Nanobody variants against a peptidylprolyl isomerase

The target is a peptidylprolyl isomerase: MSLQIEVTQKGNGDREAKAGDNVSVHYRGALASNGEKFDASHDRSKPLAFKLGAGQAIQGWDQGISGMVVGEKRKLTIPPSLGYGNQKVGPIPAGSILGTNQTVIPV

The starting nanobody, numbered sequentially rather than by an antibody scheme: QVQLVESGGGLVQAGGSLRLSCAASGIDLDNFDMAWYRQDPGKQRALVARIDRFEKTDYDDSVKGRFTISRDNAKNTVHLQMNSLKPEDTAVYYCNALRLLLRADYWGQGTQVTVSS

Structure prediction before any mutation:
Amino acid sequence: MSLQIEVTQKGNGDREAKAGDNVSVHYRGALASNGEKFDASHDRSKPLAFKLGAGQAIQGWDQGISGMVVGEKRKLTIPPSLGYGNQKVGPIPAGSILGTNQTVIPV
Amino acid sequence: QVQLVESGGGLVQAGGSLRLSCAASGIDLDNFDMAWYRQDPGKQRALVARIDRFEKTDYDDSVKGRFTISRDNAKNTVHLQMNSLKPEDTAVYYCNALRLLLRADYWGQGTQVTVSS
């Protein structure tokens, strides 16, 4: 299974996030197997900032957020190879497929 | 630079209490899952207690009812209240910060806890 990218809402403007950019996202993460939420930025009313393409995020995010414009929404289905592999990480079981929804916001 | 600095370890008699503290700098803990691990000589670090960013906790069975993990995001600290200490609790204790979806996995230098009989 490869990274699945679904654009669920069109963004504004022409500037795409690219490697080296500092991006800020609101997101929700859930296990694909059962829909159970493991993380969400809205629970703290605080977006998550990171440097895109720098290995600061899981590979599925570095690949799946690349090219997003501000206001765009994407649903990512992230295979274990682009997530946490066969290791249990906090509430995420080994071998998990991750579902994330995120929106890039202005920095 | 990100640093996690543990304190509050030391020598205590069996049945006593200690309160470990972990102070973070260079990161904001409010988005991190926090944990305390212990390491015995020659072994890998083992989870003792964890607290996620929603304050949901989980404990190793050997410490349930005796240890309490807590966080103070305003002070950027995490604590482990260790009550009813036993000689088997003797170990180096490490603070850990993990941010899901990011590859941020930070460790402190450790603090020694020694429980005498």

Every structure and effect described here comes from computational prediction, and none has been measured.

R103N, in the nanobody's CDR3, is predicted to strengthen binding. Arg103 lies against the target's Ala57 and pairs backbone to backbone with its Gln56. Asn103 keeps both interactions, packs on Gln56 and hydrogen-bonds to the backbone of Gly55 and Ala57. A short amide seems well suited to this loop's exposed peptide groups. The variant becomes the parent.

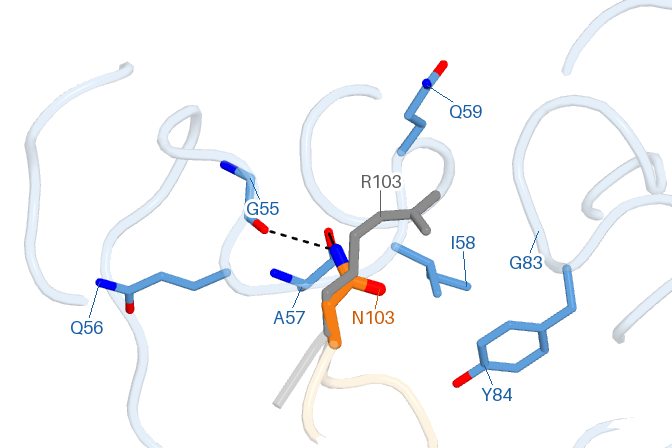
R103N beside target Gly55, Gln56 and Ala57, with the old side chain gray, the new one orange and target residues blue. Dashes in these pictures mark polar contacts in a single prediction; the discussion ignores those that don't recur across predictions.

R50S in CDR2 with L101K in CDR3 makes a much poorer predicted binder, with no reliable placement on the target. In the parent, Leu101 sits in a pocket formed by the target's Tyr27, Phe38, Ile58, Trp61 and Thr100. Burying a charge there is probably costly, though the loss of the binder's Arg50, near target Lys88, may also matter.

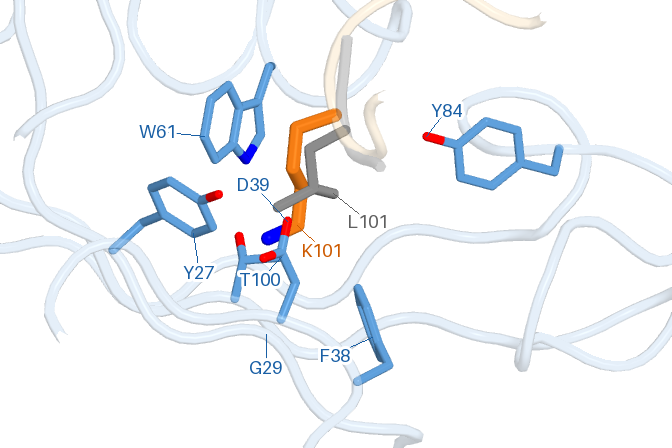
L101K among target Tyr27, Phe38 and Trp61.

D30E, in CDR1, leaves predicted binding about the same. Asp30 only grazes the target's Arg44, and the longer glutamate finds no lasting partner. The parent keeps aspartate.

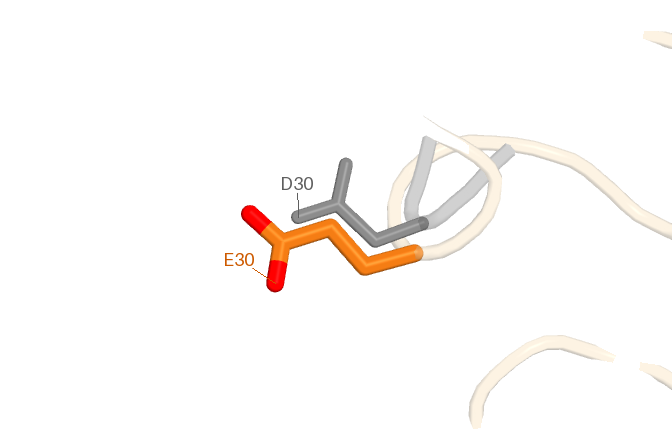
D30E, with no target residue near enough to draw.

Together, F32R, R53S and L100I are predicted to weaken binding. The parent's Phe32 has no stable contact, but its Arg53 forms a salt bridge with target Asp39, and its Leu100 rests on Phe38, Tyr84, Pro91 and Ile92. The variant's position is too uncertain to tell which mutation is responsible.

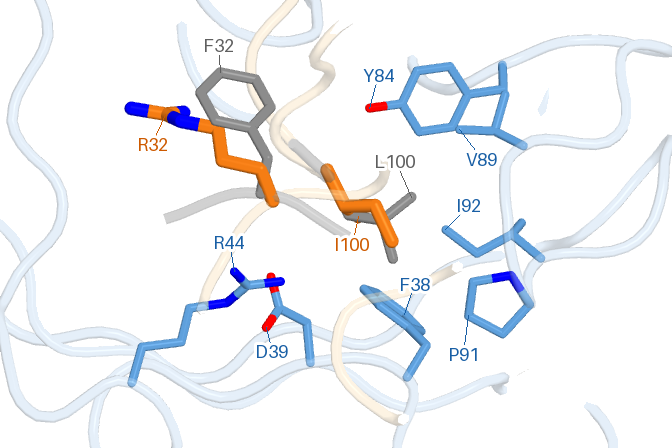
L100I and F32R with target Phe38, Arg44 and Pro91.

N31D with L102M gives a better predicted binder. Asn31 merely brushes the target's Arg44, whereas Asp31 forms a salt bridge with its Lys46. Met102 keeps leucine's packing on target Leu48, Phe50 and Ala57, adds Gln56, and hydrogen-bonds through its backbone to Tyr84. Either the charge pair or the flexible methionine could explain the gain, and both pass into the new parent.

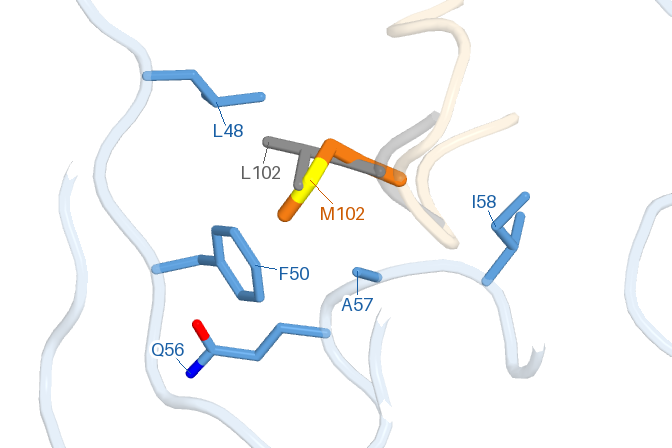
L102M against target Leu48, Phe50, Gln56 and Ala57.

M102S is predicted to weaken binding. Serine loses the target's Phe50 and hardly reaches the other residues methionine touches. This largely nonpolar patch appears to need a side chain long enough to cover it, so Met102 stays.

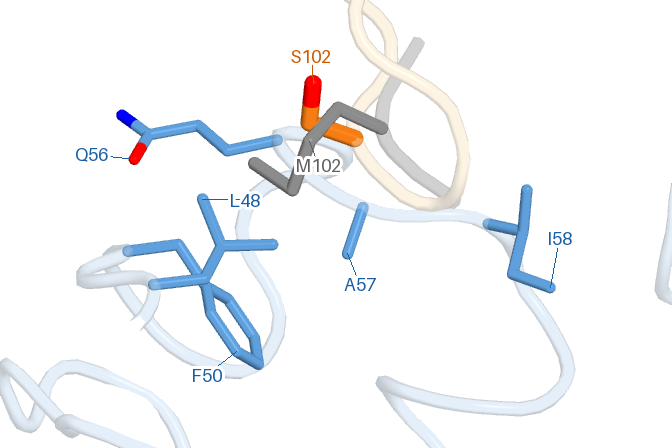
M102S near target Leu48, Phe50 and Ala57.

The variant carrying L101V and N103S is a poorer predicted binder. Val101 keeps leucine's backbone hydrogen bonds and aromatic neighbors but no longer reaches the target's Thr100. Ser103 bonds to the target backbone at Gly55 and Gln56 instead of Gly55 and Ala57. An underfilled pocket and a shifted grip on the loop are both plausible causes.

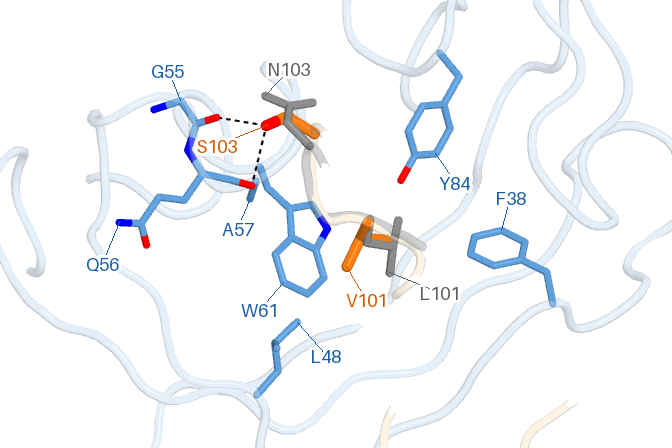
L101V and N103S with target Phe38, Gly55, Gln56 and Trp61.

Combining D33L, R99K and A104L is predicted to strengthen binding. In CDR1, Leu33 packs on the target's Pro91, where aspartate had no steady contact. In CDR3, Arg99 only packs on target Leu48 in this parent, while Lys99 also hydrogen-bonds to Tyr27 and forms a salt bridge with Asp39. Neither residue at 104 engages the target. The added packing and charge pairing may both help, and all three mutations enter the parent.

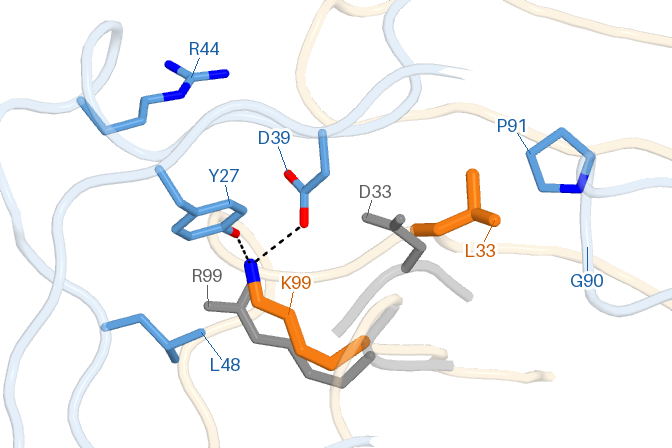
R99K and D33L with target Tyr27, Asp39, Leu48 and Pro91.

D31S, L100Y and L101F together are predicted to weaken binding sharply. Ser31 gives up the salt bridge to target Lys46. Tyr100 spreads onto the target's Asp39 and Val89, and Phe101 reaches Gly29 but stops packing on Ile58. The binder's Leu33 and Arg50 also leave Pro91, suggesting that the larger rings disturb how it sits.

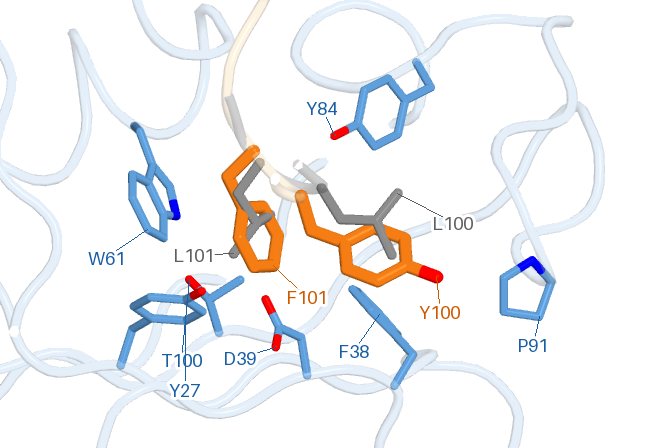
L101F and L100Y among target Tyr27, Phe38, Trp61 and Pro91.

D30W, L98I and L101F likewise yield a far poorer predicted binder. Trp30 lies on the target's Lys46, whose salt bridges to the binder's Asp28 and Asp31 disappear. Ile98 touches target Val89 just as leucine does, and Phe101 again trades Ile58 for Gly29. Phenylalanine is a recurring suspect, but the lost charge pairs could matter too.

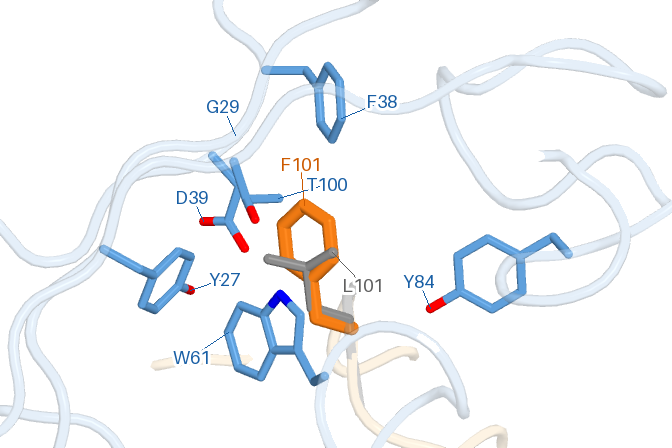
L101F among target Tyr27, Gly29, Phe38 and Trp61.

R53D with L100I is predicted to weaken binding. Arg53 bonds to the target's Tyr27, Asp39 and Ala40 backbone; Asp53 instead pairs with Arg44, and the CDR1 salt bridges to Lys46 are lost. Ile100 keeps leucine's partners. An acid near the target's Asp39 may be unfavorable, though isoleucine's different branching cannot be excluded.

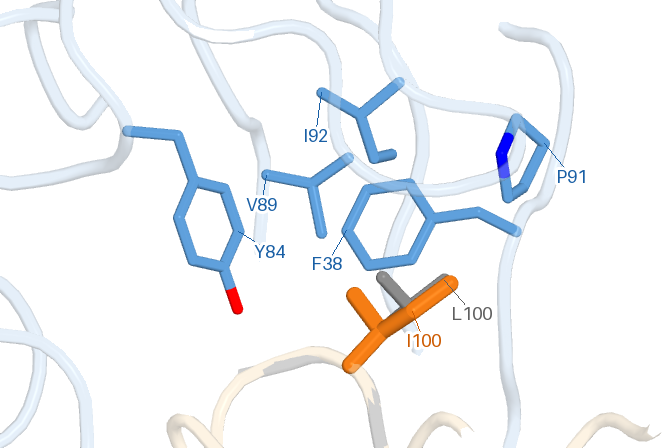
L100I against target Phe38, Pro91 and Ile92.

R53L makes no appreciable difference to predicted binding. Leucine replaces arginine's polar bonds with simple packing on target Asp39, while the binder's Asp31 gains a salt bridge to Arg44. Arginine's bonds thus look replaceable, perhaps because Lys99 also serves Asp39. The parent is unchanged.

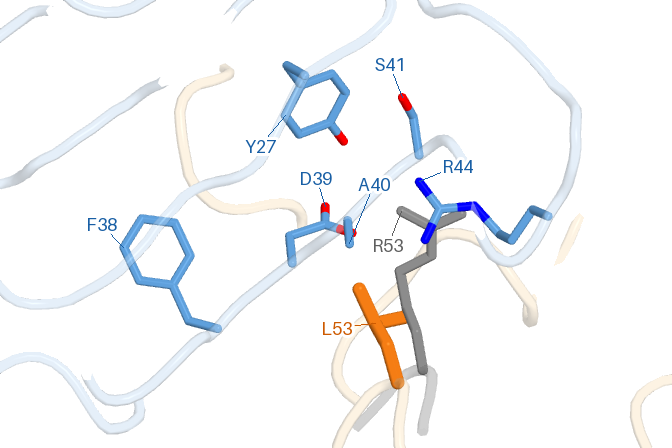
R53L near target Tyr27, Asp39 and Arg44.

The reversion K99R is a poorer predicted binder. Arginine still packs on the target's Leu48 but loses the bonds to Tyr27 and Asp39. This isolates a benefit of lysine, whose compact charged tip may fit better here. Arg99 does make those bonds in the starting design, so its fit seems to depend on its surroundings.

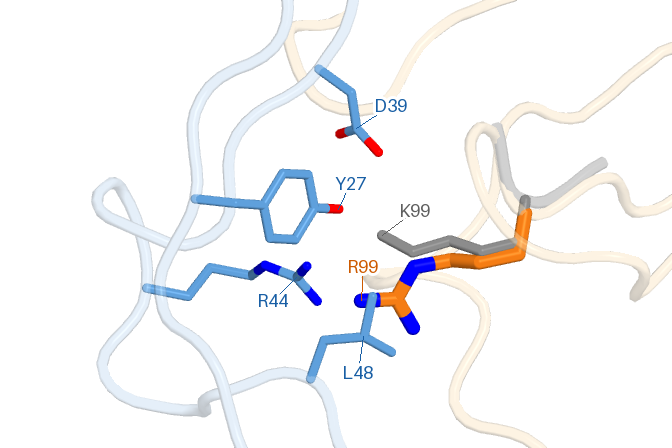
K99R with target Tyr27, Asp39 and Leu48.

Predicted binding weakens greatly with D31V and N103I. Val31 cannot pair with the target's Lys46. Ile103 retains the backbone pairing with target Gln56 and packs on Ala57, Ile58 and Tyr84, but its side chain cannot hydrogen-bond. The new nonpolar contact apparently fails to repay the polar losses.

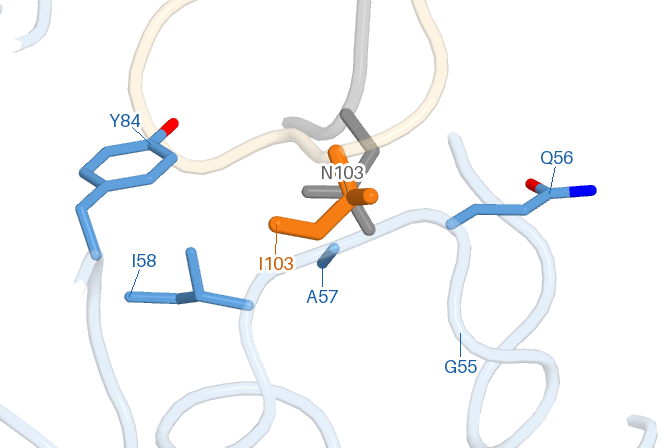
N103I beside target Gly55, Ala57, Ile58 and Tyr84.

F54Y, in CDR2, is predicted to weaken binding. Phenylalanine packs on the target's Lys37 and Asp39. Tyrosine keeps Lys37, moves from Asp39 to Asp43, and hydrogen-bonds to Asp43 and the Ala40 backbone. The contacts do not readily explain the decline, although new hydrogen bonds can be worth less than the bonds to water they replace.

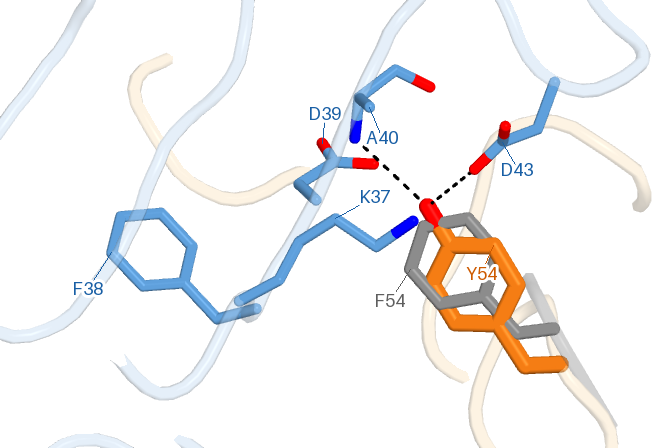
F54Y with target Lys37, Asp39, Ala40 and Asp43.

N103S alone is a much poorer predicted binder. Serine now bonds to the target backbone at Ala57 and Ile58, missing Gly55 and the packing on Gln56, while the binder's Leu33 and Phe54 lose their packing. Neither serine variant bridges Gly55 and Ala57, which suggests that asparagine's reach and geometry matter beyond its polarity.

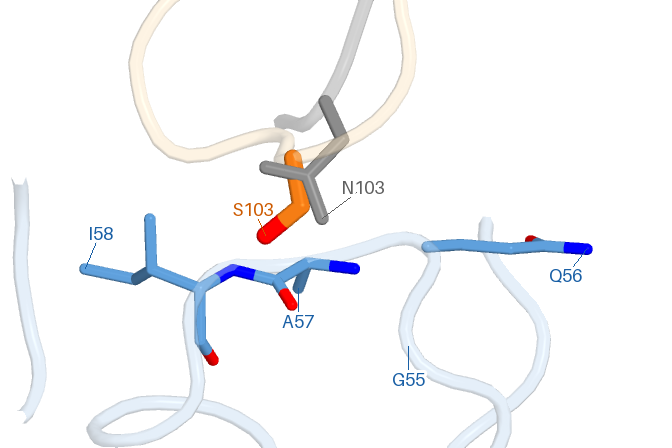
N103S beside target Gly55, Gln56, Ala57 and Ile58.

R50Y, K56A and L101W are together predicted to weaken binding substantially. Tyr50 keeps arginine's packing on target Gly90 and Pro91 and removes a like charge near Lys88, but the binder's Ala56 loses lysine's salt bridge to Glu36. Trp101 retains leucine's contacts and adds the target's Gly29, Leu98 and Asp39, while the binder's Phe54 loses its packing. Crowding in the pocket and the lost salt bridge may both contribute.

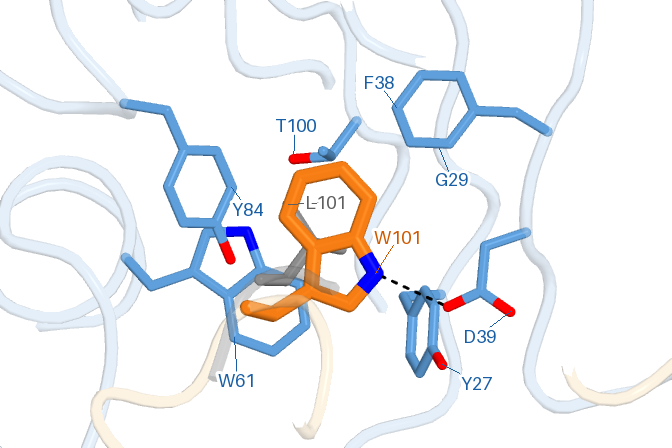
L101W among target Tyr27, Phe38, Asp39 and Trp61.

The best design carries N31D, D33L, R99K, L102M, R103N and A104L. It is a far better predicted binder than the start, with a moderately confident modelled interface. Its sequence is: QVQLVESGGGLVQAGGSLRLSCAASGIDLDDFLMAWYRQDPGKQRALVARIDRFEKTDYDDSVKGRFTISRDNAKNTVHLQMNSLKPEDTAVYYCNALKLLMNLDYWGQGTQVTVSS

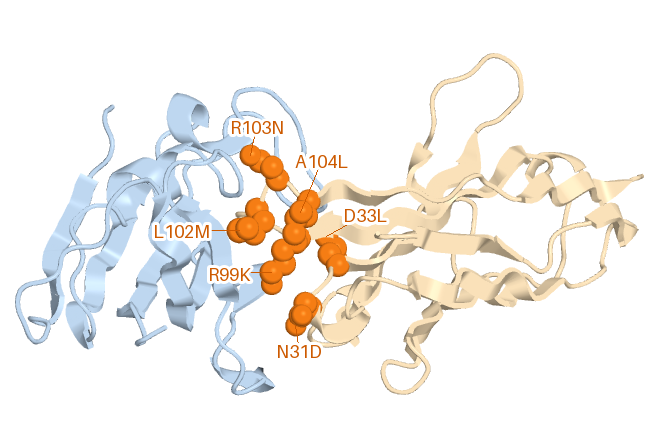
The final complex, with the target pale blue, the binder pale orange and side chains that differ from the start as orange spheres.

The predictions favor a binder anchored by CDR3. Leu101 fills the target's aromatic pocket of Tyr27, Phe38 and Trp61, with its backbone bonded to Ile58 and Tyr84. Every variant replacing it fares worse, though none changes it alone. Beside it, the models favor leucine at 100 against target Phe38, Pro91 and Ile92, and a long nonpolar residue such as Met102 over Leu48 and Phe50. Single mutations support Lys99 for the target's Tyr27 and Asp39, and Asn103 for its Gly55 to Ala57 backbone.

At the rim, the favored design offers Asp28 and Asp31 to target Lys46, Lys56 to Glu36, Leu33 to Pro91 and Phe54 to Lys37 and Asp39. Binder position 30 tolerates either acid, and 53 accepts arginine or leucine. The predictions argue against serine at 102 or 103, arginine at 99 and tyrosine at 54, and, less directly, against a charged, smaller or aromatic residue at 101.